# Antibody Fv variants against a bacterial DUF4258 domain-containing protein

Target, a bacterial DUF4258 domain-containing protein: MRDKVRNRQYVKTLHAEEEMSDDELTIFDVERGILTGEIVERQKDAQTGEWKYLVRGHTVTGDDIAVVGNIGLTGKLVIITVYRL

Starting Fv, with heavy (HC) and light (LC) chains each numbered sequentially: VH: QVQLVESGGGVVRPGRSLRLSCAASGFTLSSYNMNWVRQAPGKGLEWVAYIKKRRNKKKYRDSVKGRFTISRDDSKNTLYLQMNSLRTEDTAVYYCAREMLTPYRSFYPLHALDVWGLGTTVTVSS VL: DIVMTQSPLSLSVTPGEPASISCRSSQSLLDKYAALWLDWYLQKPGHSPQLLIYLLSNRASGVPDRFSGSGSGTEYTLKISRVEAEDVGVYYCMQRYYKPYTFGQGTKLEIK

Backbone model:
């Protein structure tokens, strides 16, 4: 996940973008959250067979955030949702 | 005992204003995202507005934007909906509703409305 | 706006028999997780709505396991394995994928 962020190999869902707007999170907060965070859980999606990861990290200002993402067969990180803790 | 009780409804003419109150008990209102949902007579549910617990971020459905203002007073543990320039289509029972908290290890933000008030009736007629 | 369409709008069920309520979204959501942002509410006669199912398939606290939710794409279903008298009321689906959040028009459940 960290390498995908460093190389900008990620996309966000529309829902993730709306949650970022609601919680006043920038893309830098999301990137910081992934780079400073740790995977606290993972689950295999029953419909797609792809792994989903819950990452807990910190925003640029140090607030706690959660980032939910997956790495599909294409190798890109999909940011499914993001929310403040 | 967690409870939400709305008040301030009534019968008014178009163009008038009303302020709805929603008194919370059994929990701290400022710790939760709060919503208003309305139900016109004989109709289904319609989301109106929410206010986020953090920084009081607010959102409204387009048909009320600019006329309605959601707010809260943490010292009174009370949510408000200021309704200006009322129209006949605003006639409804108005519910306040609490969003459920998202546990630390939840994969997804929950945001579902887990506690609803009793409702207060607003009638706008000429 | 995403229009949520429920069917049937009304049903009568003999106690102990199963019931199924459908909810369909007016547009295909753009990502594979959009269907997760669907909740179900029950409004019993004379009462406020109450949360039944959140995030497609999770039962709210105190909801019996005879209630289940499922779906994918644009089609979602609430099932009651054995209807009881206390299940009477109007059932609403609600999408929370993006604003404005919208409800279905409701399905009234009655006992025969």

Every structure and binding outcome here is a computed prediction, not a measurement.

## 1. HC T102I

HC T102, in CDR-H3, rested against target Y83. With T102I installed, the Fv was predicted to bind about as well as the starting design, which remained the baseline. Isoleucine kept the Y83 contact, suggesting that either branched side chain could serve here.

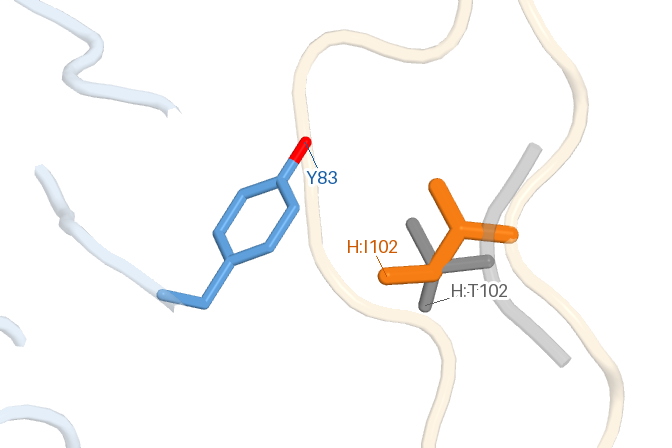
HC T102I beside target Y83, with the old side chain in gray, the new one in orange and the target in blue. Only one of the repeated predictions is pictured each time, with dashes for its possible hydrogen bonds; the discussion ignores those that don't recur across predictions.

## 2. HC R55H

HC R55, in CDR-H2, formed a salt bridge with target E24 but lay near the positive charge of target R84. Once R55H was in the sequence, predicted affinity was essentially unchanged, and the baseline stood. Histidine touched E24 without the bridge, while HC K52 gained one to target D22. Lost attraction, relieved repulsion and the new pairing may have balanced out.

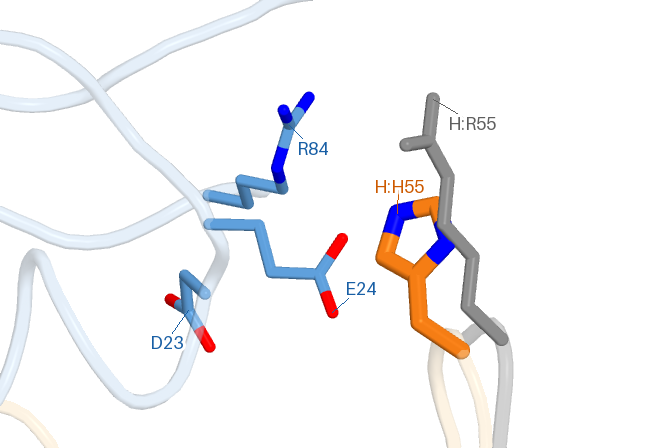
HC R55H with target D23, E24 and R84.

## 3. HC Y104K/LC R96T

HC Y104, in CDR-H3, lay against target V40, R56 and L85 and hydrogen-bonded to R56. LC R96, in CDR-L3, only grazed target H15. With Y104K/R96T adopted, the target was predicted to be held more tightly, and this variant became the baseline.

The lysine made just a backbone hydrogen bond to R56, and the threonine still scarcely reached H15. Elsewhere, HC K59 gained a salt bridge to target E18 and a hydrogen bond to target S21, while contacts around target D22 rearranged. The local contacts did not explain the gain, and neither substitution was tested alone.

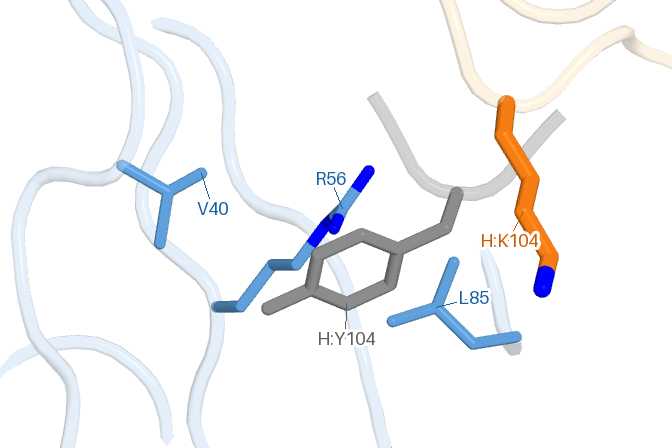
HC Y104K with target V40, R56 and L85.

## 4. HC P103D

HC P103, in CDR-H3, had no lasting contact with the target. The computed consequence of P103D for complex formation was a gain, so the substitution joined the baseline. Aspartate made no steady contact either, although HC H111 now packed against target E19. Replacing the rigid proline may have let the loop settle differently, but no direct contact accounted for the result.

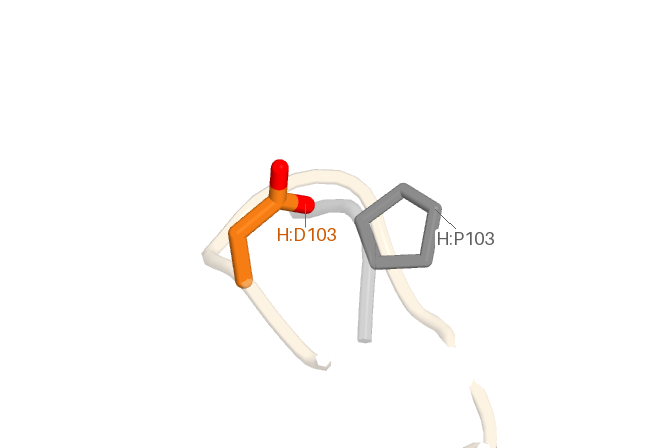
HC P103D, with no target residue close enough to be drawn.

## 5. HC P109R

HC P109, in CDR-H3, nestled against target E19, T81 and Y83. P109R was predicted to impair binding and was not kept. Arginine retained Y83, formed a salt bridge with target D23 and hydrogen-bonded to the backbone of target R84. However, it gave up E19 and T81, and LC W37 also lost T81. A compact fit apparently mattered more here than added polar bonds.

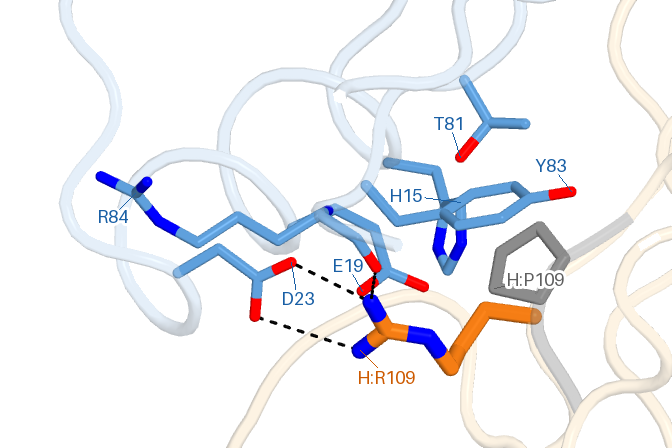
HC P109R with target H15, E19, D23, T81, Y83 and R84.

## 6. HC K104Y/LC K32I

HC K104 reached target R56 through a backbone hydrogen bond. LC K32, in CDR-L1, touched target T48 and formed a salt bridge with target E50. The modelled grip of the K104Y/K32I variant tightened, making it the baseline.

The restored tyrosine kept the backbone bond, lay against target R56 and L85, and hydrogen-bonded to target D64. Isoleucine traded the LC lysine's contacts for a backbone hydrogen bond to target Q47. The ring's broader contact plausibly helped, although this variant could not separate the two contributions.

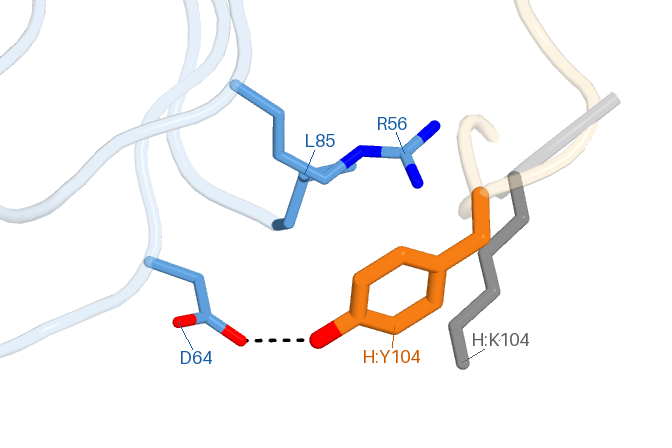
HC K104Y with target R56, D64 and L85.

## 7. HC R55Y

HC R55 still paired with target E24 and leaned on the like-charged target R84. With R55Y installed, the Fv was predicted to be a roughly equivalent binder, so arginine stayed. Tyrosine kept the R84 contact and lost the salt bridge. As with histidine, removing the charge probably cost about as much as it saved.

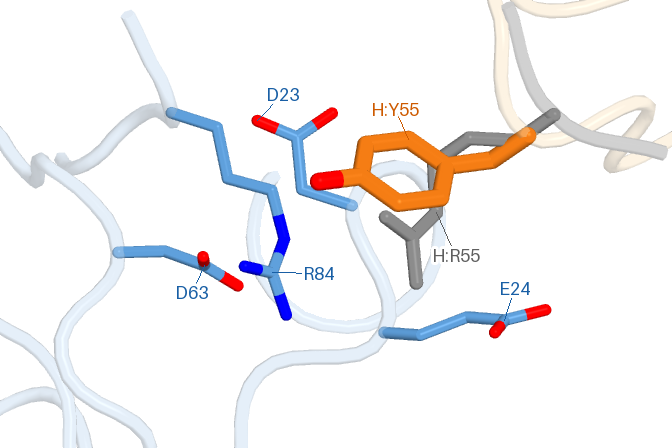
HC R55Y with target D23, E24, D63 and R84.

## 8. HC K52N/HC P109M

HC K52, in CDR-H2, formed a salt bridge with target D23, while HC P109 sat against target E19, T81 and Y83. Once K52N/P109M was in the sequence, predicted affinity was far lower, and the baseline was retained. The complex could not be modelled reliably, so the new contacts were unknown. A poor fit at HC 109 would agree with variant 5, but removing the lysine could also have been responsible.

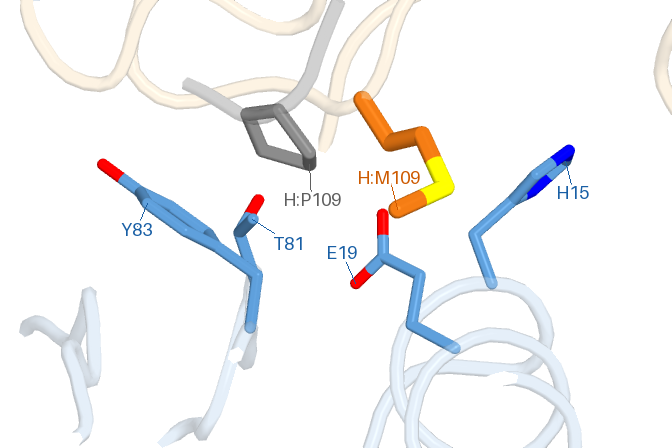
HC P109M with target H15, E19, T81 and Y83.

## 9. LC W37S

LC W37, in CDR-L1, spanned target H15 and T81. With W37S in place, the target was predicted to be held far more weakly, and tryptophan was kept. Serine hardly reached H15, and HC Y104 and HC F107 lost their backbone hydrogen bonds to target R56 and Y83, respectively. Although a few contacts appeared elsewhere, losing the large ring seemed to unsettle CDR-H3 as well as the local packing.

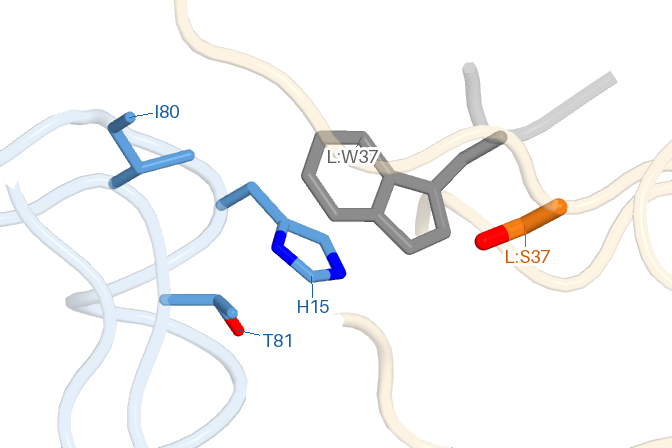
LC W37S with target H15, I80 and T81.

## 10. LC Y33D/LC Y97I

LC Y33, in CDR-L1, lay against target K52 and I80 and hydrogen-bonded to target N70. LC Y97, in CDR-L3, covered target L14 and H15. The predicted grip of the Y33D/Y97I variant loosened, and neither substitution was carried forward.

Aspartate lost the ring's contacts and brought a negative charge near target D45. Isoleucine kept H15, adding a backbone hydrogen bond, but lost L14. HC K59 also let go of target E18 and S21. Repulsion and reduced packing were both plausible causes, in unknown proportions.

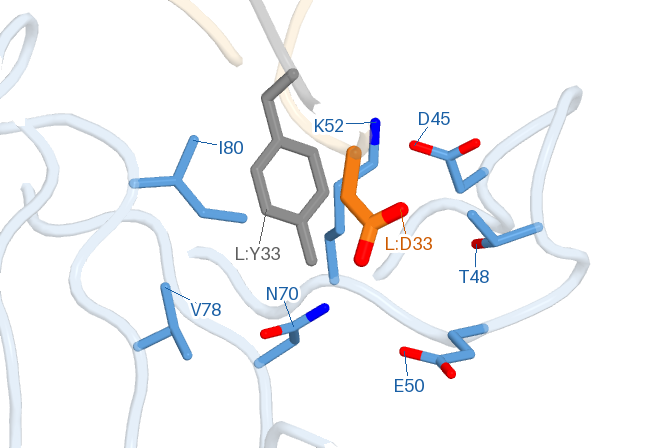
LC Y33D with nearby target residues, including D45, K52, N70 and I80.

## 11. LC K99R

LC K99, in CDR-L3, lay along target E18 and formed salt bridges with both E18 and target D22. In the computed complex, K99R made little difference to binding, and lysine stayed. Arginine reproduced the same contacts, suggesting that this acidic helix accepted either long, positive side chain.

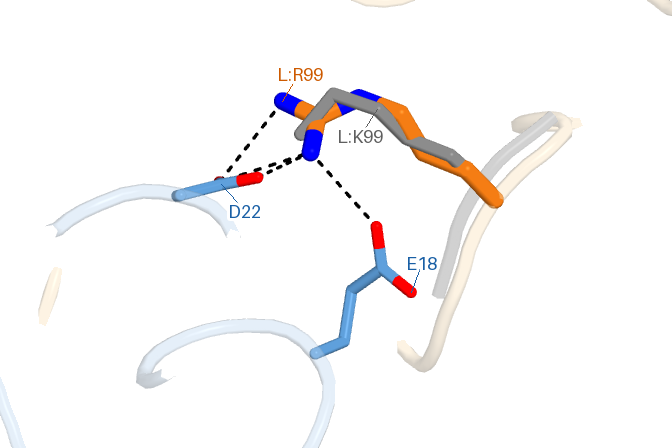
LC K99R with target E18 and D22.

## 12. LC Y97D

The LC Y97 ring rested on target L14 and H15. Y97D on its own was predicted to weaken binding, leaving the baseline as it was. Aspartate hydrogen-bonded to H15 through both backbone and side chain but packed against neither residue. Polar bonds apparently could not replace the ring's cover of this end of the helix.

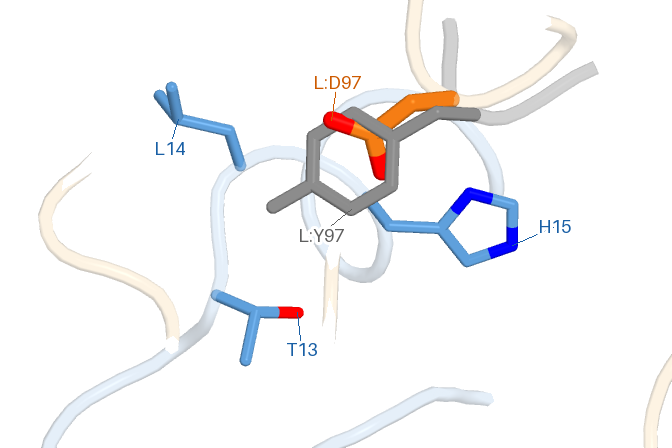
LC Y97D with target T13, L14 and H15.

## 13. LC W37N

The LC W37 indole lay across target H15 and T81. With W37N installed, the Fv was predicted to be a far inferior binder, and the variant was dropped. Asparagine only brushed H15, and HC F107 again lost its backbone hydrogen bond to target Y83. New packing by HC F107 and LC Y33 did not compensate. Like serine, asparagine was probably too small and polar for this space.

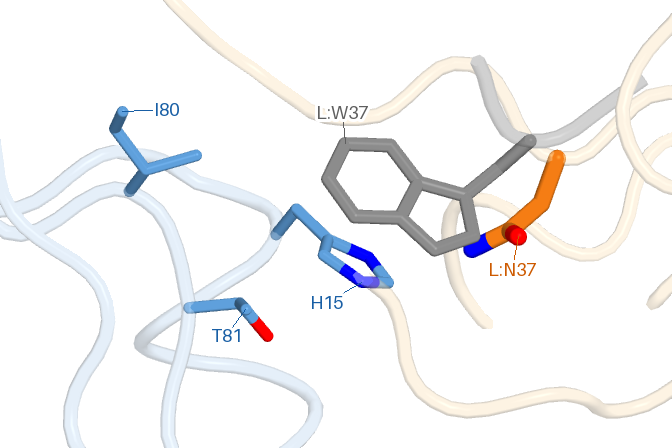
LC W37N with target H15, I80 and T81.

## 14. HC Y104P

HC Y104 contacted target R56 and L85 and hydrogen-bonded to target D64. Once Y104P was in the sequence, computed affinity was lower, so tyrosine remained. Proline preserved only the backbone hydrogen bond to R56. This single substitution suggested that the tyrosine side chain was useful, although proline's constraint on the loop may also have hurt.

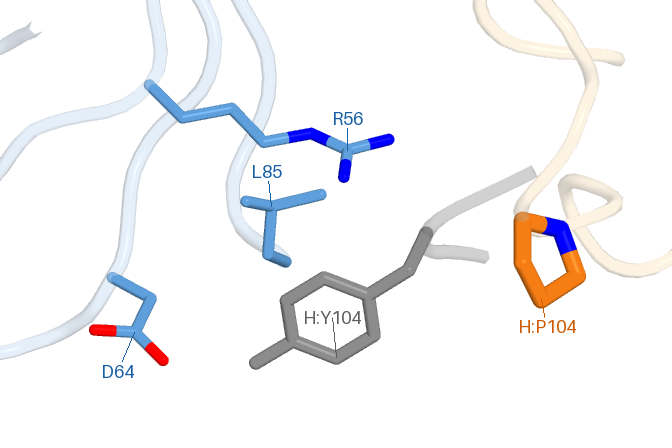
HC Y104P with target R56, D64 and L85.

## 15. LC D31I/LC W37M

In CDR-L1, LC D31 touched target T13, and LC W37 bridged target H15 and T81. With D31I/W37M in place, the target was expected to be held more weakly, and the baseline stood. Isoleucine made no steady contact, while methionine kept H15 but not T81. The loss was milder than with serine or asparagine at LC 37, perhaps because methionine partly filled the space, but the effect of D31I was not isolated.

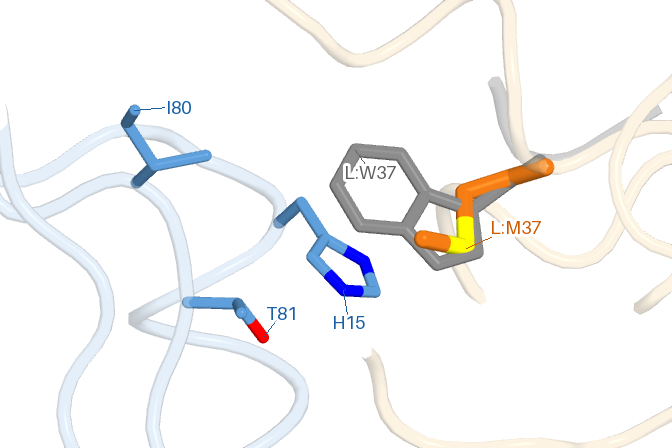
LC W37M with target H15, I80 and T81.

## The best design and what the predictions favor

Variant 6 was the best overall, with a confidently modelled interface and far better predicted binding than the start. Its net substitutions were HC P103D/LC K32I/LC R96T, since HC 104 had returned to tyrosine.

Final sequence: VH: QVQLVESGGGVVRPGRSLRLSCAASGFTLSSYNMNWVRQAPGKGLEWVAYIKKRRNKKKYRDSVKGRFTISRDDSKNTLYLQMNSLRTEDTAVYYCAREMLTDYRSFYPLHALDVWGLGTTVTVSS VL: DIVMTQSPLSLSVTPGEPASISCRSSQSLLDIYAALWLDWYLQKPGHSPQLLIYLLSNRASGVPDRFSGSGSGTEYTLKISRVEAEDVGVYYCMQTYYKPYTFGQGTKLEIK

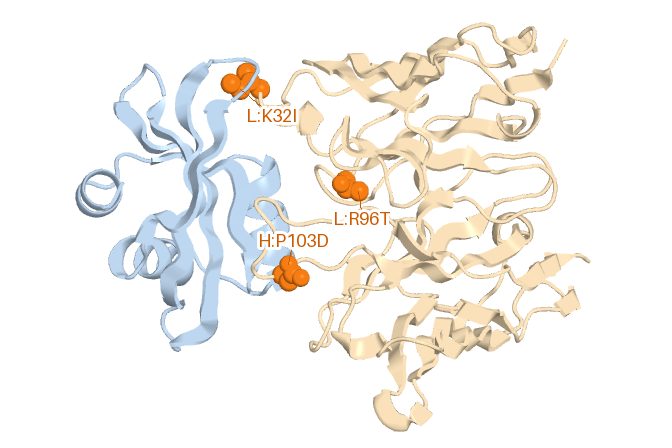
The whole final complex, with the target in pale blue, the binder in pale orange and the side chains that differ from the start as orange spheres.

The predictions favor large aromatic side chains over the target's helix and strands. The strongest case is tryptophan at LC 37, across target H15 and T81, followed by tyrosine at LC 97 on target L14 and H15, and tyrosine at HC 104 on target R56 and L85. LC Y33 probably belongs with them, though it was changed only in a pair. HC F107 contacted a broad patch of the target's strands but was never varied.

They also favor compact proline at HC 109 and aspartate over proline at HC 103. The target's acidic E18, D22 and D23 were met by positive side chains at HC 52, HC 59 and LC 99, with lysine or arginine serving at LC 99. HC 55 and HC 102 tolerated the substitutions tried. LC I32 and LC T96 are reasonable to keep, though neither was tested alone.

The predictions argue against small polar residues at LC 37, long side chains at HC 109, proline at HC 104 and, less certainly, a negative charge near target D45. At both HC 109 and LC 97, they favor keeping close packing over trading it for extra polar bonds.